The target was a tetratricopeptide repeat-containing protein from Selenomonas ruminantium, possibly a single domain of it.

Target sequence: MNDSKEVAAYFNRGVCYMQMKSYTNALNDFNVAITINPKFANGYLYYMRGNTYGILGDFDKAIVDHKKALEINPNFEEARRSLQADYENMKMRG

Starting nanobody, numbered sequentially along the chain: QVQLVESGGGLVQAGDSLRVSCAGSGFTFSLSTMGWFRQAPGKEREFVASIIFEILTDYADSVRGRFTISRDNAESMMYLQMNSLKPEDTAVYYCAASKIPLFGLRRRSEYDYWGQGTQVTVSS

The predicted pose of the binder on its target:
């Protein structure tokens, strides 16, 4: 049985780590939250992890996560815009 | 400049329903924690409900099952549908926002931005 308070605690700490620019710690917490409940927050959990990968320059992983967010929530416009940015950033790298 | 503007308050009778609204601007609405607080005369401002990501809701025990918080990120609007209103629900209702999307924010100090409030009066 998934405890929504347990997933929410890891999600919240991950967001706090993002605010602190502690991106590796944010990833660790988002990974745990995804393991417990990958559909938590209707795609926003993958959206946040994808954003973290994008900040770290890992655009391949950012794309995977933002696509997963859209798979869970097709109307998630922020994830769609982030996915477009991921492609543009990857193109500029290459 | 962040602005939060409440509307929809009024006078109703016990048992009635009322919907209050909050329009937000000057921040990324969809990535914020939005909340409703209320303050009755002579009392401290208290938590009513909060929402992140259109679906993650939290309610004070006194309103759970009667009130429904919702948000429309495309229109930058938040709503509070108040059903089965009681005289004890009489208060000024305040819209509040934090730019950080955290679940379970119940304390006044955790919200950075506030509206001016809308009066809800429930007569017996």
């Amino acid at each position: 049985m998934n405890d929504s308070k347990e997933v929410a605690a890891y999600f919240n700490r991950g967001v706090c780590y993002m605010q602190m620019k502690s991106y590796t710690n944010a990833l660790n917490d988002f990974n745990v939250a995804i393991t417990i409940n990958p559909k938590f927050a209707n795609g926003y959990l993958y959206y946040m992890r994808g954003n973290t990968y994008g900040i770290l320059g890992d655009f391949d992983k950012a794309i995977v996560d933002h696509k997963k967010a859209l798979e869970i929530n097709p109307n998630f416009e922020e994830a769609r815009r982030s996915l477009q940015a991921d492609y543009e950033n990857m193109k500029m790298r290459g | 400049q962040v602005q939060l503007v409440e509307s929809g308050g009024g006078l109703v009778q016990a048992g009635d329903s009322l919907r209050v609204s909050c329009a937000g601007s000057g921040f990324t609405f969809s990535l914020s924690t939005m909340g409703w607080f209320r303050q009755a005369p002579g009392k401290e401002r208290e938590f009513v409900a909060s929402i992140i990501f259109e679906i993650l809701t939290d309610y004070a025990d006194s309103v759970r099952g009667r009130f429904t918080i919702s948000r429309d990120n495309a229109e930058s609007m938040m709503y509070l549908q108040m059903n089965s209103l009681k005289p004890e629900d009489t208060a000024v209702y305040y819209c509040a926002a934090s730019k950080i999307p955290l679940f379970g924010l119940r304390r006044r100090s955790e919200y950075d931005y506030w509206g001016q409030g809308t009066q809800v009066t429930v007569s017996s």

All structures and outcomes below are model predictions that have not been tested experimentally.

The first design made the replacements L56Y/I100V/L102G in the nanobody. L56, in CDR2, had rested on target F40 and A41, while in CDR3, I100 had touched target Q19, and L102 had lain against target N12, V15 and C16. The predicted effect on binding was negative, and the starting design was kept. The variant could not be placed reliably. Glycine at 102 probably left a helical patch uncovered, although the other replacements may have contributed.

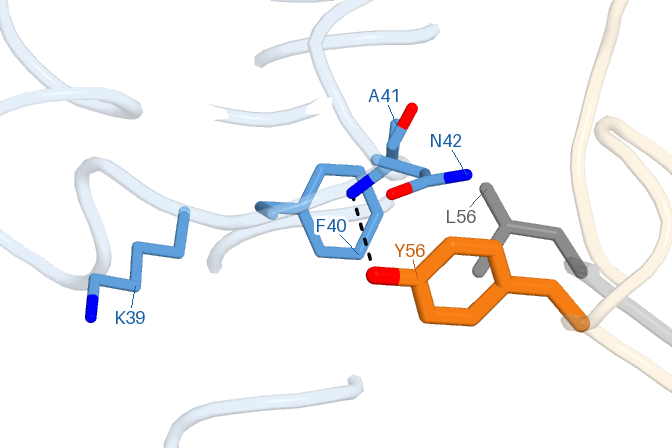
L56Y near target K39, F40, A41 and N42, with the old side chain gray, the new one orange and target residues blue. These views use one predicted model apiece and draw its polar contacts as dashes; the discussion ignores those that don't recur across predictions.

I52F/I55D/L102M came next. In CDR2, I52 had only grazed target F11, and I55 had touched target A41 and N42; L102 had covered its helical patch. Predicted affinity improved, making this the best design so far. F52 reached target F11 and Y44, M102 kept the leucine's partners, and D55 had no lasting contact. Binder F53 exchanged target F11 for N42 and F76. Aromatic packing at 52 is a plausible reason for the gain, but it was not tested alone.

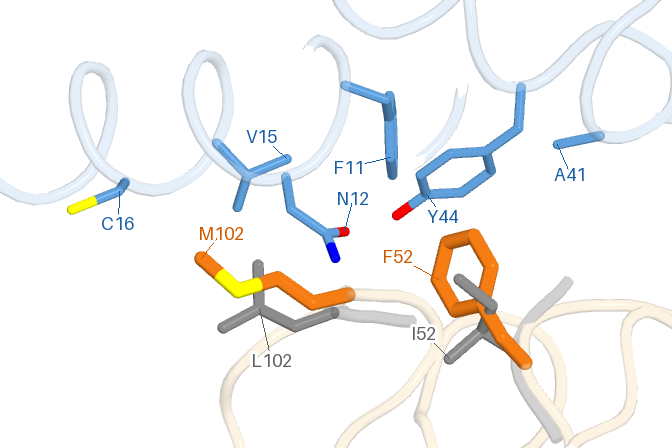
L102M and I52F with target F11, N12, V15, C16, A41 and Y44.

P101F replaced a CDR3 proline that touched target V15 and Y44. Versus the best design so far, the variant was predicted to be a much weaker binder and was dropped. No dependable binding geometry emerged. Proline is compact and restrains the backbone, so phenylalanine may have crowded the site or loosened the loop.

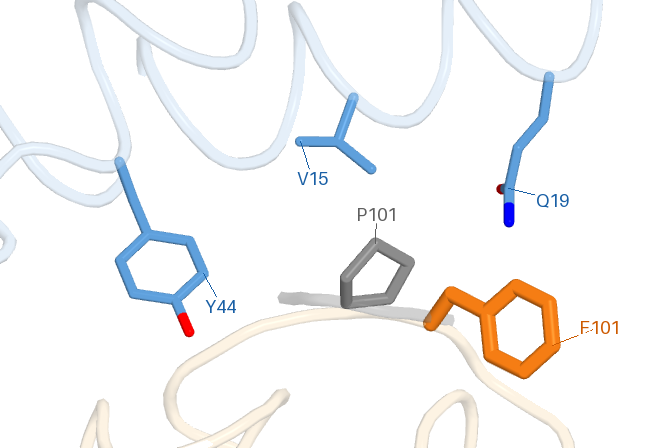
P101F with target V15, Q19 and Y44.

G104F added a side chain at a CDR3 position with no persistent target contact. It was expected to leave the strength of the complex about unchanged and was not adopted. F104 lay along the helix at target S4, K5 and A8. Binder F103 gained target F11, F40 and A41, while binder F53 lost target A41 and N42, so the gains and losses may have cancelled.

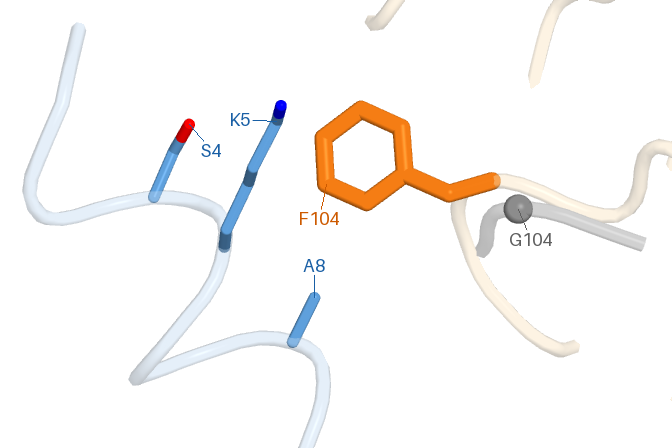
G104F with target S4, K5 and A8.

M102F changed the methionine lying against target N12, V15 and C16. The design was predicted to underperform the best design so far by a wide margin and was discarded. Its position on the target was uncertain. Since leucine and methionine had both fitted, the patch seemed to suit an aliphatic chain better than a broad, rigid ring.

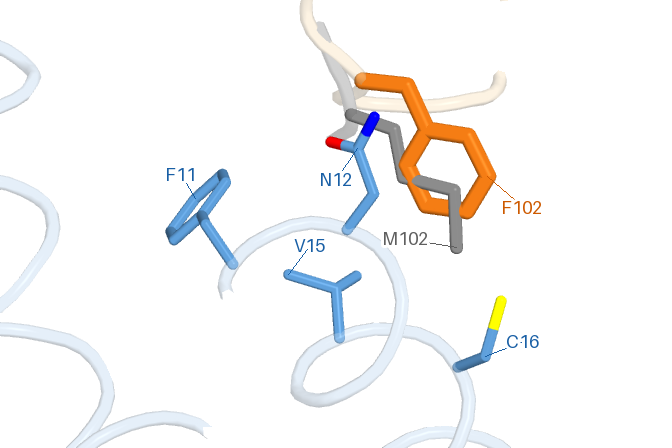
M102F with target F11, N12, V15 and C16.

F52Q/L56F altered two CDR2 residues: F52, which touched target F11 and Y44, and L56, which touched target F40. With this pair, the modelled complex seemed more loosely bound, and neither replacement was kept. No reliable arrangement was found. Polar glutamine was probably a poor substitute for a ring beside two aromatic residues, although L56F may also have been costly.

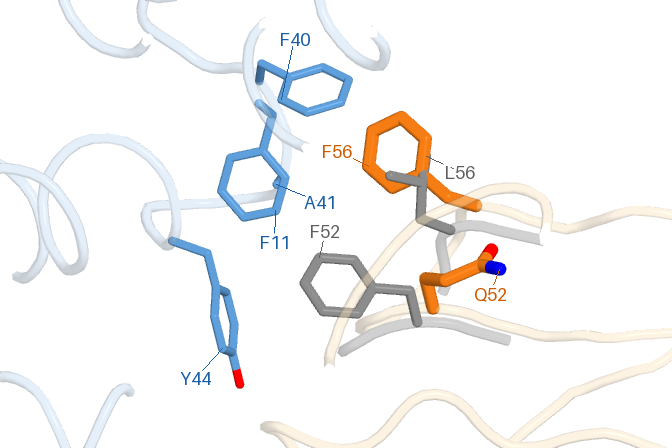
L56F and F52Q with target F11, F40, A41 and Y44.

L31R replaced a CDR1 leucine that touched target Y44, F76 and E78. The predicted effect on binding was roughly neutral, and leucine was retained. R31 formed a salt bridge with target E78 but gave up both aromatic partners. The charge pair apparently did no more than offset the lost nonpolar contact.

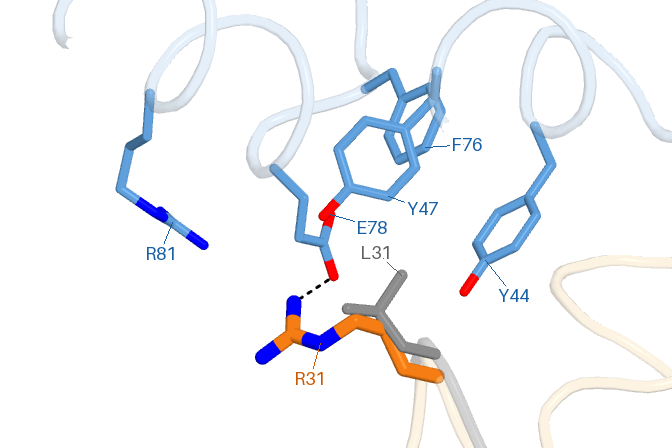
L31R with target Y44, Y47, F76, E78 and R81.

In L31F/L56F/I100L, the original L31 had met target Y44, F76 and E78, and L56 had met target F40, whereas I100 no longer had a regular partner. Predicted affinity diminished versus the best design so far, which stayed in place. The binding mode was unresolved. Either new ring could have been too bulky, but the three replacements could not be separated.

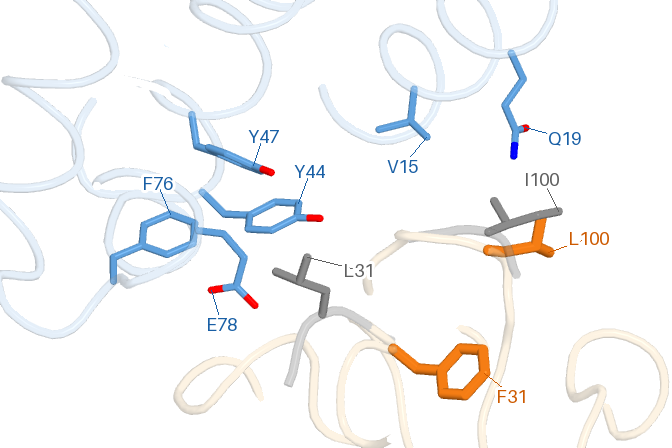
L31F and I100L with target V15, Q19, Y44, Y47, F76 and E78.

L31V/F103M shortened the same CDR1 leucine and replaced F103 in CDR3, which touched target A8 and made a backbone hydrogen bond to target N12. The variant was probably a much weaker binder than the best design so far and was set aside. It could not be positioned with confidence. Shorter reach at 31 or altered packing at 103 might have been responsible.

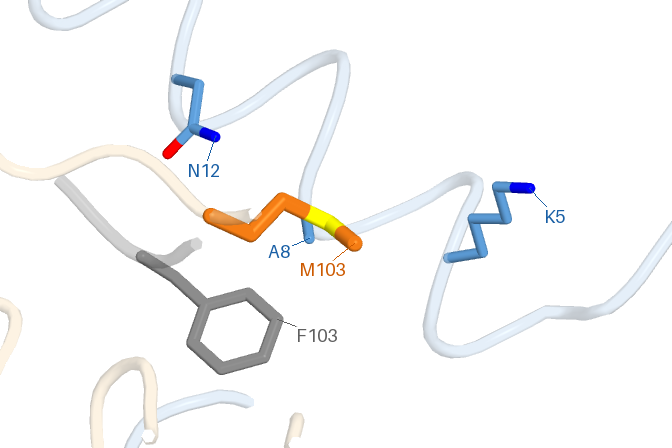
F103M with target K5, A8 and N12.

F52I/M102S restored the original isoleucine at 52, where phenylalanine had touched target F11 and Y44, and removed the methionine from target N12, V15 and C16. The pair was expected to weaken the complex and was not carried forward. I52 only brushed target F11, and S102 hydrogen-bonded to target N12 without covering the patch. The nanobody shifted, and its L31 lost target Y44 and E78. One hydrogen bond apparently could not repay the packing lost at both positions.

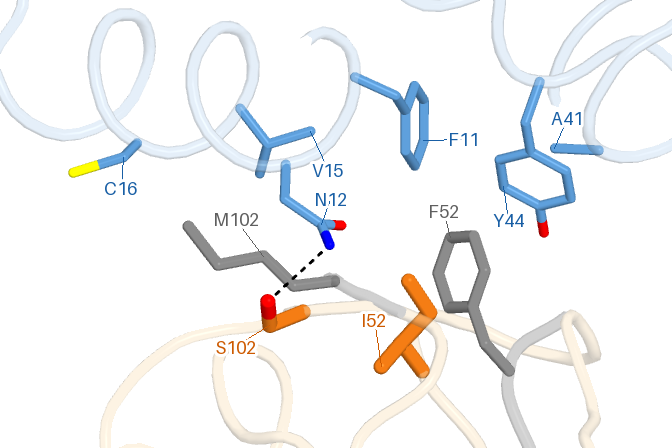
M102S and F52I with target F11, N12, V15, C16, A41 and Y44.

E54T/M102D changed E54 in CDR2, which hydrogen-bonded to target N42 and N73, together with the methionine on the helical patch. In the predictions, this design fell far short of the best design so far and was dropped. No trustworthy complex was obtained. Placing a charged aspartate against target V15 and C16 was a likely cost, while the share of E54T was unknown.

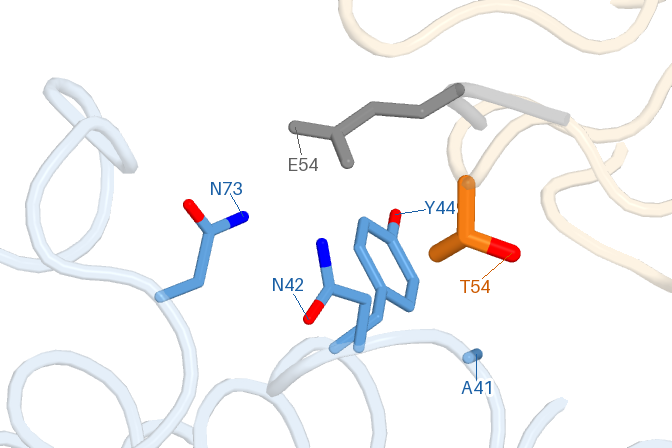
E54T, with the variant laid onto the earlier design's pose, near target A41, N42, Y44 and N73.

F29W/E54L combined a change at F29, a CDR1 residue without sustained target contact, with removal of the glutamate bonded to target N42 and N73. The modelled complex seemed more tightly bound, and this became the best design so far. L54 rested against target N42, while W29 still had no steady partner. Binder D55 and S32 gained hydrogen bonds to target N42 and Y44, respectively, and binder S30 and L31 lost target E78. Removing a charge next to D55 may have helped, but an indirect effect of W29 could not be excluded.

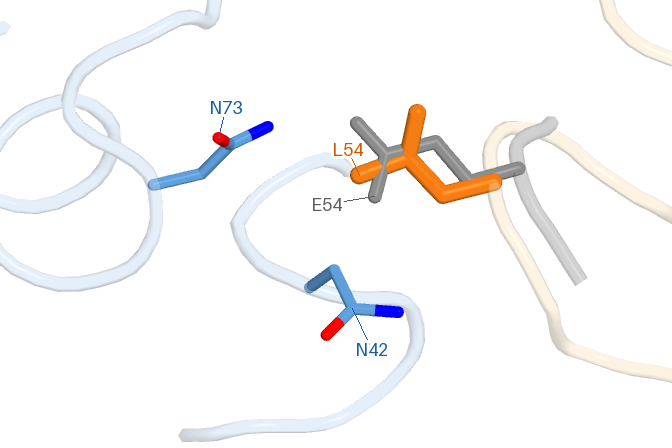
E54L with target N42 and N73.

F103M/G104F brought together two earlier CDR3 replacements. F103 had touched target A8 and bonded through its backbone to target N12, while G104 had no stable contact. The predicted effect on binding was strongly positive, and both entered the best design so far. M103 kept the hydrogen bond and reached target A8, F11 and F40, while F104 covered target S4, K5 and A8. Binder S30 and L31 regained target E78. Flexible methionine may have fitted better beside the new ring. G104F alone had been about neutral and F103M had fared badly with L31V, both in an earlier background, so neither could be credited individually.

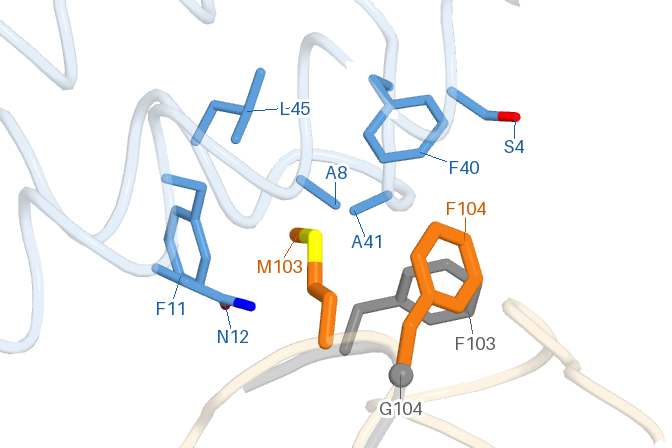
F103M and G104F with target S4, A8, F11, N12, F40, A41 and L45.

L31N/M102R put polar side chains in place of L31, then touching target Y44 and E78, and M102, still on target N12, V15 and C16. Predicted affinity fell sharply, and the best design so far was unchanged. The variant had no well-defined placement. A long, charged arginine probably suited the patch at 102 poorly, though L31N may have added to the loss.

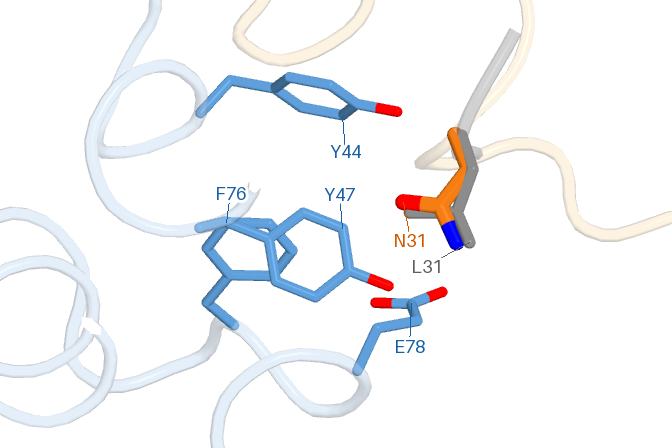
L31N, with the variant laid onto the earlier design's pose, near target Y44, Y47, F76 and E78.

F52H/F53Y modified adjacent CDR2 rings. F52 had touched target F11 and Y44, and F53 had touched target N42, Y44 and F76. Versus the best design so far, this was probably a far weaker binder, and it was discarded. Its geometry remained uncertain. Both replacements kept an aromatic ring but added polar atoms, which may have been shielded from water without finding hydrogen-bond partners.

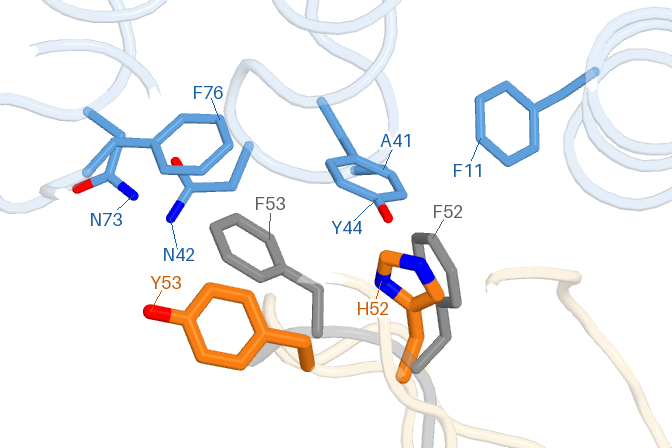
F53Y and F52H with target F11, A41, N42, Y44, N73 and F76.

S32V replaced a CDR1 serine that by then had no consistent target contact. It was expected to strengthen the complex and was taken into the best design so far. V32 settled against target Y44, and binder P101 regained target V15, although binder S30 and L31 lost their contacts with target E78, and L31 also left target Y44. A small nonpolar side chain against the tyrosine ring apparently outweighed those losses.

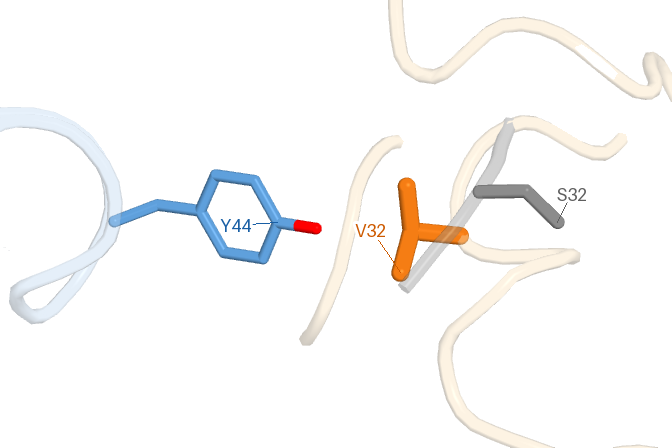
S32V with target Y44.

L56D/F104H changed L56, which lay on target F40, and F104, which spanned target S4, K5 and A8. The design was predicted to perform far below the best design so far and was not kept. D56 remained against target F40, but H104 touched only target A8. A charge beside an aromatic ring and reduced coverage of the helix were both plausible costs.

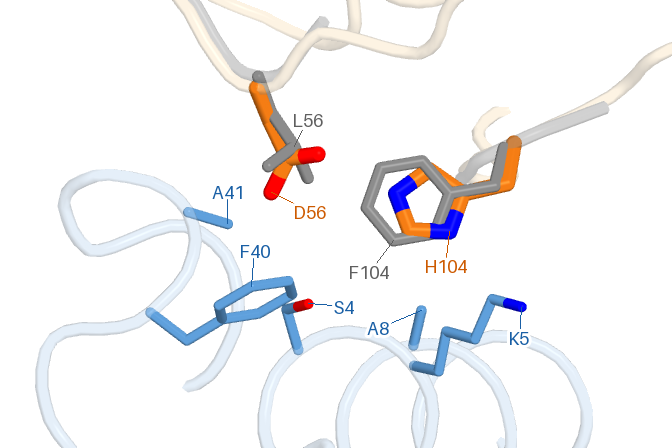
F104H and L56D with target S4, K5, A8, F40 and A41.

W29Q/P101W replaced W29, which had no lasting target contact, and P101, which touched target V15. With these replacements, the modelled complex seemed much more loosely bound, and both were dropped. No credible placement was found. The result echoed P101F, suggesting that a large ring did not fit at 101, although W29Q was not tested separately.

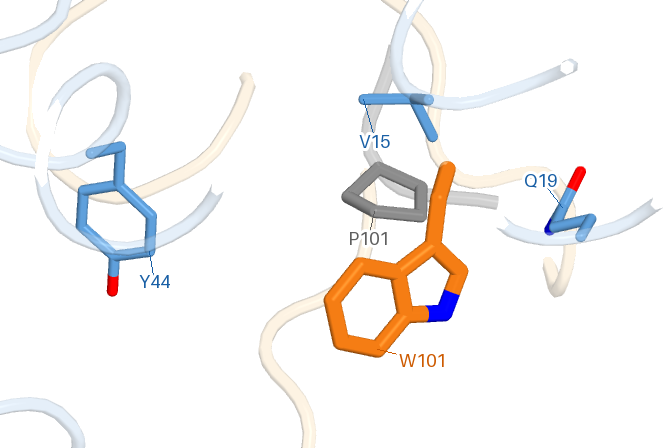
P101W with target V15, Q19 and Y44.

The best design overall carried F29W/S32V/I52F/E54L/I55D/L102M/F103M/G104F. It had a confidently modelled interface and was predicted to bind far better than the starting nanobody.

Final sequence: QVQLVESGGGLVQAGDSLRVSCAGSGFTWSLVTMGWFRQAPGKEREFVASIFFLDLTDYADSVRGRFTISRDNAESMMYLQMNSLKPEDTAVYYCAASKIPMMFLRRRSEYDYWGQGTQVTVSS

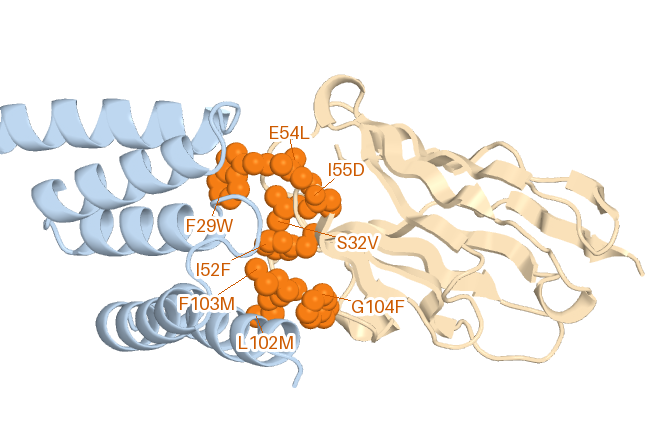
The final complex, with the target pale blue, the binder pale orange and the side chains that differ from the start as orange spheres.

For this target, the predictions favored largely nonpolar coverage of two neighboring surfaces. On the helix from target S4 to C16, CDR3 did best with compact proline at 101, methionine at 102, and methionine paired with phenylalanine at 103 and 104, preserving the backbone hydrogen bond from 103 to target N12. Around target F11, F40, Y44 and F76, the preferred binder residues were valine at 32, phenylalanine at 52 and 53, and leucine at 56. Target N42 was met by binder L54 and a hydrogen bond from binder D55, whereas contact with target E78 appeared dispensable.

The clearest replacements to avoid were large rings at binder positions 101 and 102. Designs with tiny or charged residues at 102, more polar residues at 52, 53 or 104, or aromatic or acidic residues at 56 were also predicted to bind less well, although those replacements were tried only in combination with others.